Side-chain swaps in an antibody Fv against an HTH cro/C1-type protein

The target was a bacterial HTH cro/C1-type domain-containing protein.

Target sequence: MKNSIKVERARHDLTQEALAERLGVSRQTINSMEKGKYVPSTVLALKLADVFGVGVEALFALEESDWQKG

Starting Fv: VH: EVQLVQSGAEVKKPGESLKISCKGSGYTSKRVFIGWVRQMPGKGLEWMGIIHFYYGNTRYSPSFQGQVTISADKSITTAYLQWSSLKASDTAMYYCARSVYFGYFEYWGQGTLVTVSS VL: DIVMTQTPLSSPVTLGQPASISCRSSQSLELFFGNTALSWLQQRPGQPPRLLIYDASNRASGVPDRFSGSGAGTDFTLKISRVEAEDVGVYYCMQSLKYPWTFGGGTKVEIK

Modelled complex:
Amino acid sequence: MKNSIKVERARHDLTQEALAERLGVSRQTINSMEKGKYVPSTVLALKLADVFGVGVEALFALEESDWQKG
Amino acid sequence: EVQLVQSGAEVKKPGESLKISCKGSGYTSKRVFIGWVRQMPGKGLEWMGIIHFYYGNTRYSPSFQGQVTISADKSITTAYLQWSSLKASDTAMYYCARSVYFGYFEYWGQGTLVTVSS
Amino acid sequence: DIVMTQTPLSSPVTLGQPASISCRSSQSLELFFGNTALSWLQQRPGQPPRLLIYDASNRASGVPDRFSGSGAGTDFTLKISRVEAEDVGVYYCMQSLKYPWTFGGGTKVEIK
């Protein structure tokens, strides 16, 4: 799953630490999401959309690999 | 209904302070941003800055950084634009505008005319 | 800062005829996933601005379908298919990709 969290965070002029405080997670969690190493839960994804003031589809998009059999 | 109601017109002298207000109604949200926009007589629109209403963090246009203060009072759903010392060149119409979907001003106040003359 | 350049400065139009307004940004306004950080505003004489178009091409609620936005990257257009008397006013583009957010210089639409 692709995400634009880093871009949206930059649009808001927020540090990773500031975003983490708003979401109730660690800065390391933000960094891992931005690098694509952690896929957020549905709740965390909705919180991100709410904090940024955008729709969830503005932050995340499916990739071909997301449809493949496990 | 979303309405932004601004405080009334002001007539001031150079050197005086001023605080104008922009009151929202019918909601509160972590998604709300309030921007301030200046329009000098006969001129276009100028973005002055923005405040994230819930969190209180602000960002100013470089042209207005240090010239005005943007603030908010969540308890009464009101944003403010403030000058510590007005200049004649501050004579303008001032609009507040609300962004719920970040990046777009969906709702605008009626404007506050500020006239600064000796 | 992102510079927004509008043309023309003035667009006198016969009632019922089309009007076209151009906006060019000094850098691309494209976000990820097909979103564009561009909006169009209308300011009728003596009134506050009003949102017409967001995300370059989406009409805001209550905006008539004679208004349409198009473009991508650095070049954007607002069209009014049939100008009505109530469309007189000044039209602004605005970018919200980067702080400070910036407006175009405005285009005055008037009936000739």

Every structure here, and every reported effect on binding, was computed rather than measured.

The first trial swapped light-chain serine 96 to tyrosine in CDR-L3 (numbering is sequential along each chain). Following this swap, the Fv was predicted to bind far less tightly than the starting design, which remained the reference. Ser96 had made a backbone hydrogen bond to target Arg11, whereas the tyrosine variant could not be placed reliably on the target. The ring may have been too bulky for this spot.

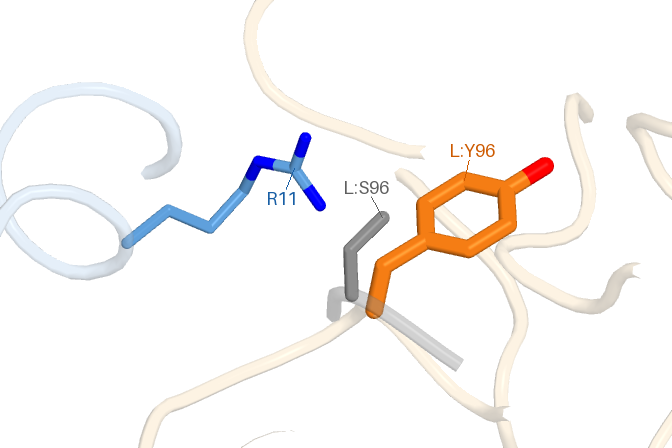
Light-chain serine 96 to tyrosine beside target Arg11, with the old side chain gray, the new one orange and the target blue. The close-ups each come from a single predicted structure, whose polar contacts are dashed; the text counts only contacts that most of the models share.

Next came heavy-chain glutamate 106 to aspartate in CDR-H3. Versus the reference, the variant's predicted binding was much weaker. Glu106 had no consistent contact with the target, yet shortening it left the binding orientation uncertain. The contacts did not explain this, though a role in shaping the loop was possible.

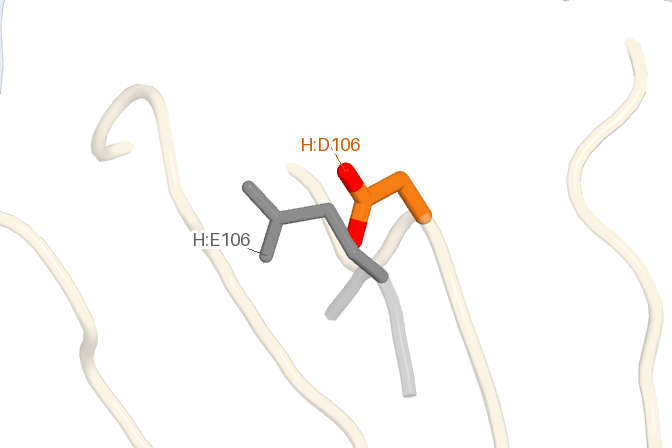
Heavy-chain glutamate 106 to aspartate, with no target residue near enough to draw.

Per the predictions, light-chain leucine 97 to tyrosine in CDR-L3 appeared to compromise binding. Leu97 only grazed target Arg11, while Tyr97 made a backbone hydrogen bond to it. That apparent gain left the decline unexplained.

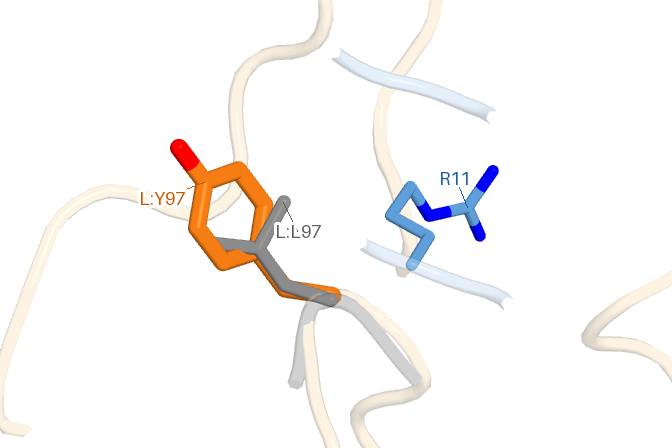
Light-chain leucine 97 to tyrosine, with target Arg11.

Following a swap of light-chain leucine 97 to aspartate, the Fv was expected to bind less tightly than the reference. An acid near an arginine might suggest a salt bridge, but Asp97 merely brushed target Arg11, as leucine had. Since both a ring and an acid did worse, leucine may have suited the loop itself, and it stayed.

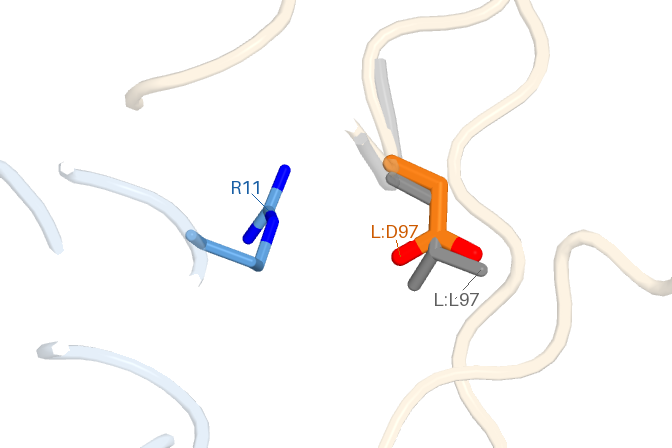
Light-chain leucine 97 to aspartate, with target Arg11.

The next trial set light-chain asparagine 35 to tyrosine, in CDR-L1, against the reference: the variant was predicted to bind tighter. Asn35 had scarcely reached target Ala58, whereas Tyr35 lay against both Glu57 and Ala58. The broad ring probably covered helical surface that the smaller amide left open. This variant became the reference.

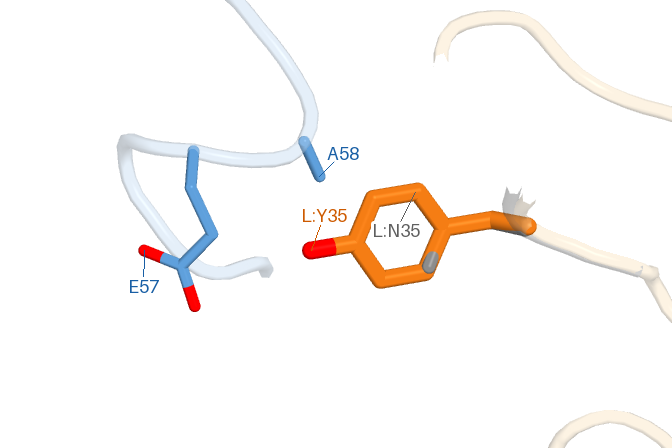
Light-chain asparagine 35 to tyrosine, with target Glu57 and Ala58.

In the calculations, light-chain leucine 31 to isoleucine in CDR-L1 appeared to compromise binding severely. Both residues rested against target Arg11, so the contacts offered no explanation. Isoleucine branches closer to the backbone, which might have disturbed the loop's fit. Leucine was retained.

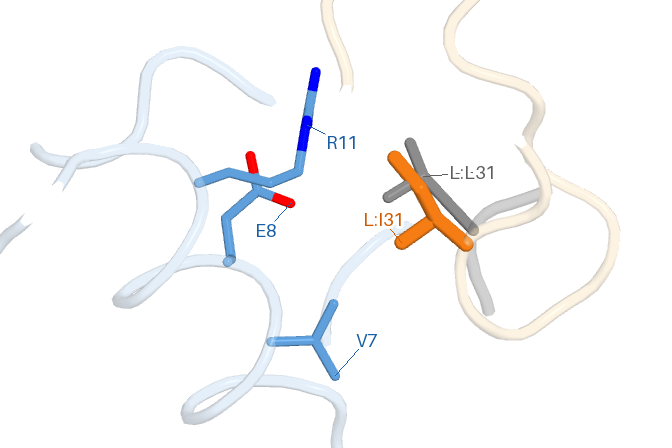
Light-chain leucine 31 to isoleucine, with target Val7, Glu8 and Arg11.

After heavy-chain tyrosine 55 to aspartate in CDR-H2, the Fv was predicted to bind about as tightly as the reference. The ring's packing against target Arg22 gave way to a salt bridge. Elsewhere, heavy-chain Arg59 gained packing against target Asp13 and a hydrogen bond to its backbone. The gains seemed roughly to offset the loss of the ring, and the reference kept Tyr55.

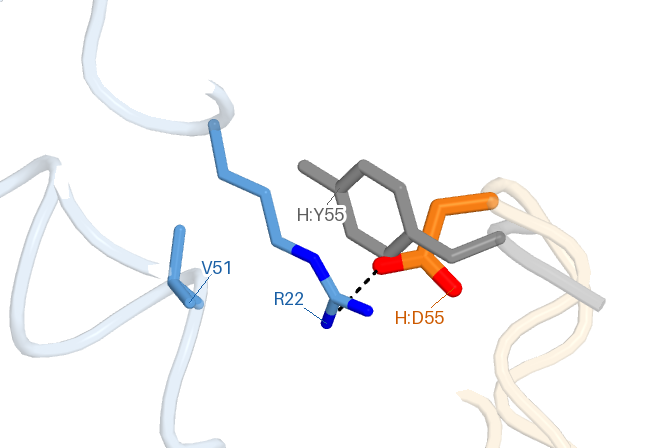
Heavy-chain tyrosine 55 to aspartate, with target Arg22 and Val51.

Then came light-chain tyrosine 35 to phenylalanine versus the reference: modelled binding was about the same. Phe35 covered target Glu57 and Ala58 just as tyrosine had, suggesting that the ring mattered and the hydroxyl added little. Tyr35 was carried forward.

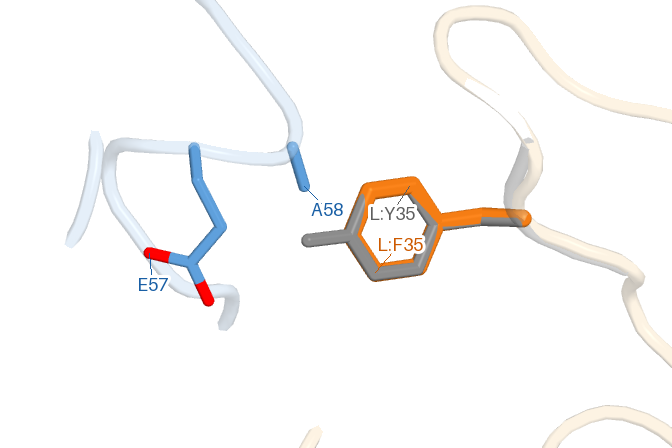
Light-chain tyrosine 35 to phenylalanine, with target Glu57 and Ala58.

As computed, heavy-chain arginine 31 to glutamine in CDR-H1 appeared to weaken binding greatly. Arg31 had pressed against target Asp50 and Gly53, formed a salt bridge with Asp50 and hydrogen-bonded to the Val54 backbone. With glutamine, no dependable arrangement of the complex emerged. A shorter, neutral side chain cannot supply that salt bridge, so arginine's charge and reach probably helped anchor the Fv. The swap was dropped.

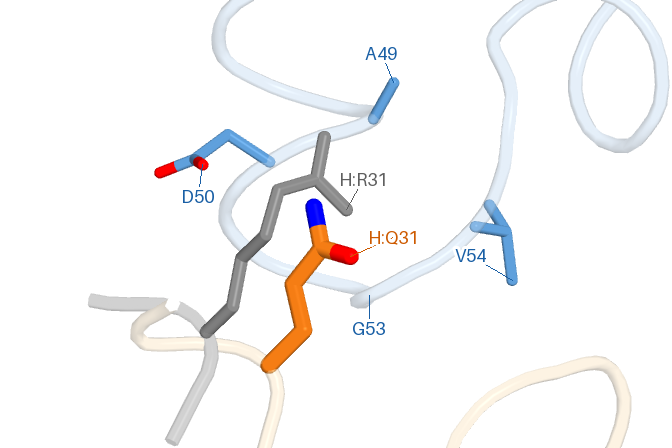
Heavy-chain arginine 31 to glutamine, with target Ala49, Asp50, Gly53 and Val54.

Following heavy-chain asparagine 57 to aspartate in CDR-H2, the Fv was expected to bind more tightly. A hydrogen bond to target Arg22 became a salt bridge. The two side chains are nearly the same size, so the benefit most likely came from adding a complementary charge where the shape already fitted. This design, still carrying light-chain Tyr35, became the reference.

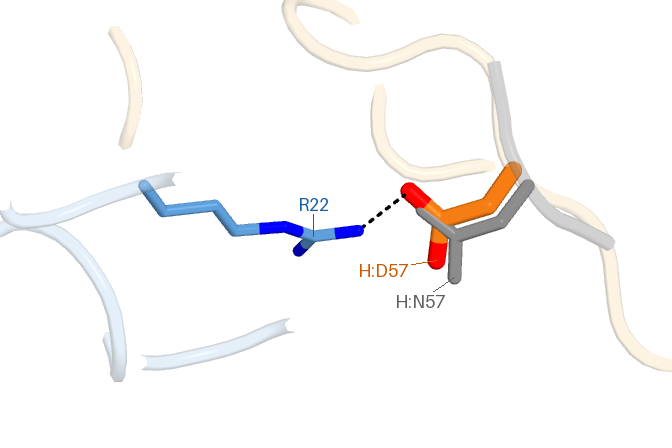
Heavy-chain asparagine 57 to aspartate, with target Arg22.

Light-chain tyrosine 99 to histidine, in CDR-L3, was compared with that reference: the variant was predicted to bind far more weakly. Tyr99 had lain across target His12 and Asp13. His99 instead hydrogen-bonded to Asp13, and heavy-chain His52 lost its hydrogen bond to target Arg22. The new polar contact apparently could not make up for these losses, so tyrosine stayed.

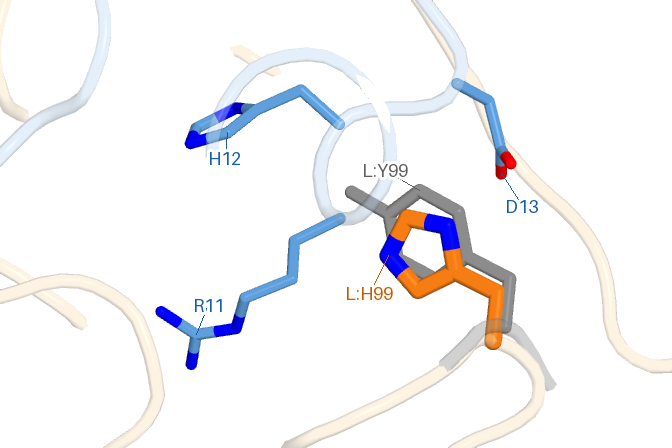
Light-chain tyrosine 99 to histidine, with target Arg11, His12 and Asp13.

Per the modelling, light-chain tyrosine 35 to aspartate appeared to reduce binding. The packing against target Glu57 and Ala58 disappeared, and Asp35 found no lasting contact. It lacked the ring shared by tyrosine and phenylalanine, and Glu57 may also have repelled it. The reference was unchanged.

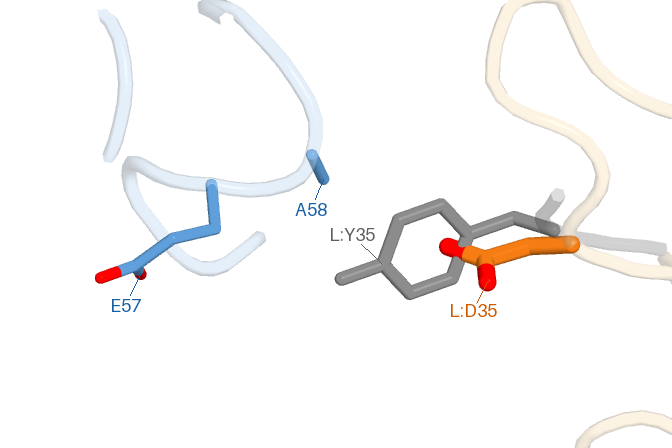
Light-chain tyrosine 35 to aspartate, with target Glu57 and Ala58.

After heavy-chain aspartate 57 to isoleucine, the Fv was predicted to bind much less tightly. Ile57 still touched target Arg22, but the salt bridge was gone. Heavy-chain His52 also lost its hydrogen bond to Arg22, and heavy-chain Tyr55 traded Arg22 for target Val51. Elsewhere, heavy-chain Arg31 gained contact with target Ala49, while light-chain Tyr35 lost target Glu57. A hydrophobic residue here seemed to unsettle the whole cluster around Arg22, and Asp57 was kept.

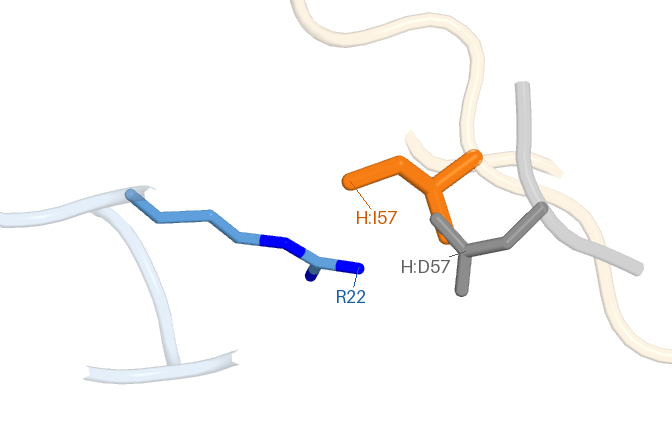
Heavy-chain aspartate 57 to isoleucine, with target Arg22.

Next was heavy-chain tyrosine 101 to isoleucine, in CDR-H3, versus the reference: computed binding was weaker. Tyr101 had leaned on target Val54 and hydrogen-bonded to the Gly55 backbone, while Ile101 only skimmed Gly53. Isoleucine presumably lacked the reach and polar group that suited this target loop, so tyrosine remained.

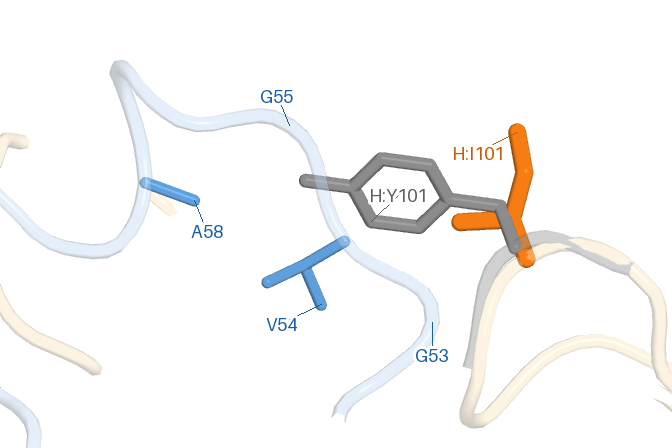
Heavy-chain tyrosine 101 to isoleucine, with target Gly53, Val54, Gly55 and Ala58.

According to the predictions, light-chain phenylalanine 32 to proline in CDR-L1 appeared to boost binding. Both residues sat against target Ser4 and Val7, so the contacts did not account for the gain. Proline restricts the backbone and may have steadied the loop in a useful shape. The swap was kept.

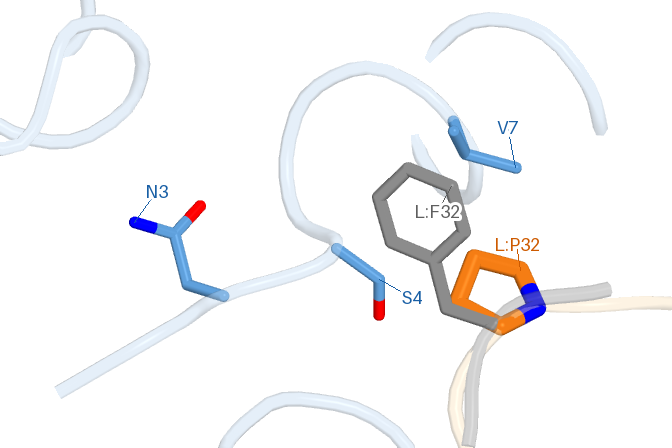
Light-chain phenylalanine 32 to proline, with target Asn3, Ser4 and Val7.

The best design overall combined light-chain asparagine 35 to tyrosine, heavy-chain asparagine 57 to aspartate and light-chain phenylalanine 32 to proline. It was predicted to bind far better than the start, with a confidently modelled interface.

Final Fv: VH: EVQLVQSGAEVKKPGESLKISCKGSGYTSKRVFIGWVRQMPGKGLEWMGIIHFYYGDTRYSPSFQGQVTISADKSITTAYLQWSSLKASDTAMYYCARSVYFGYFEYWGQGTLVTVSS VL: DIVMTQTPLSSPVTLGQPASISCRSSQSLELPFGYTALSWLQQRPGQPPRLLIYDASNRASGVPDRFSGSGAGTDFTLKISRVEAEDVGVYYCMQSLKYPWTFGGGTKVEIK

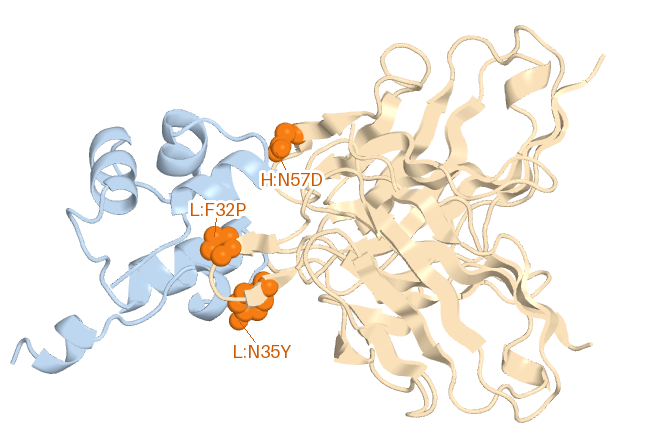
The whole final complex, with the target pale blue, the Fv pale orange and side chains that differ from the start as orange spheres.

For this target, the predictions favored complementary charges on the heavy chain: Arg31 facing target Asp50, and Asp57 facing target Arg22. Heavy-chain position 55 could meet Arg22 with either tyrosine or aspartate. They also favored large rings, with light-chain tyrosine or phenylalanine 35 over target Glu57 and Ala58, light-chain Tyr99 over target His12 and Asp13, and heavy-chain Tyr101 at target Val54 and Gly55. Proline was preferred to phenylalanine at light-chain position 32.

Other interface residues were never varied, so their importance rested on modelled contacts alone. Heavy-chain Arg59 paired with target Asp13, heavy-chain Phe102 met target Arg11, His12 and Gly53, and light-chain Phe33 nestled against target Lys2 to Ser4 and Ala58 to Ala61.

The predictions argued against removing the charge at heavy-chain 31 or 57, or trading the favored rings for smaller side chains. They also favored keeping light-chain Leu31, Ser96 and Leu97 around target Arg11, along with heavy-chain Glu106. At Leu31 and Glu106, even a conservative swap carried a large predicted cost.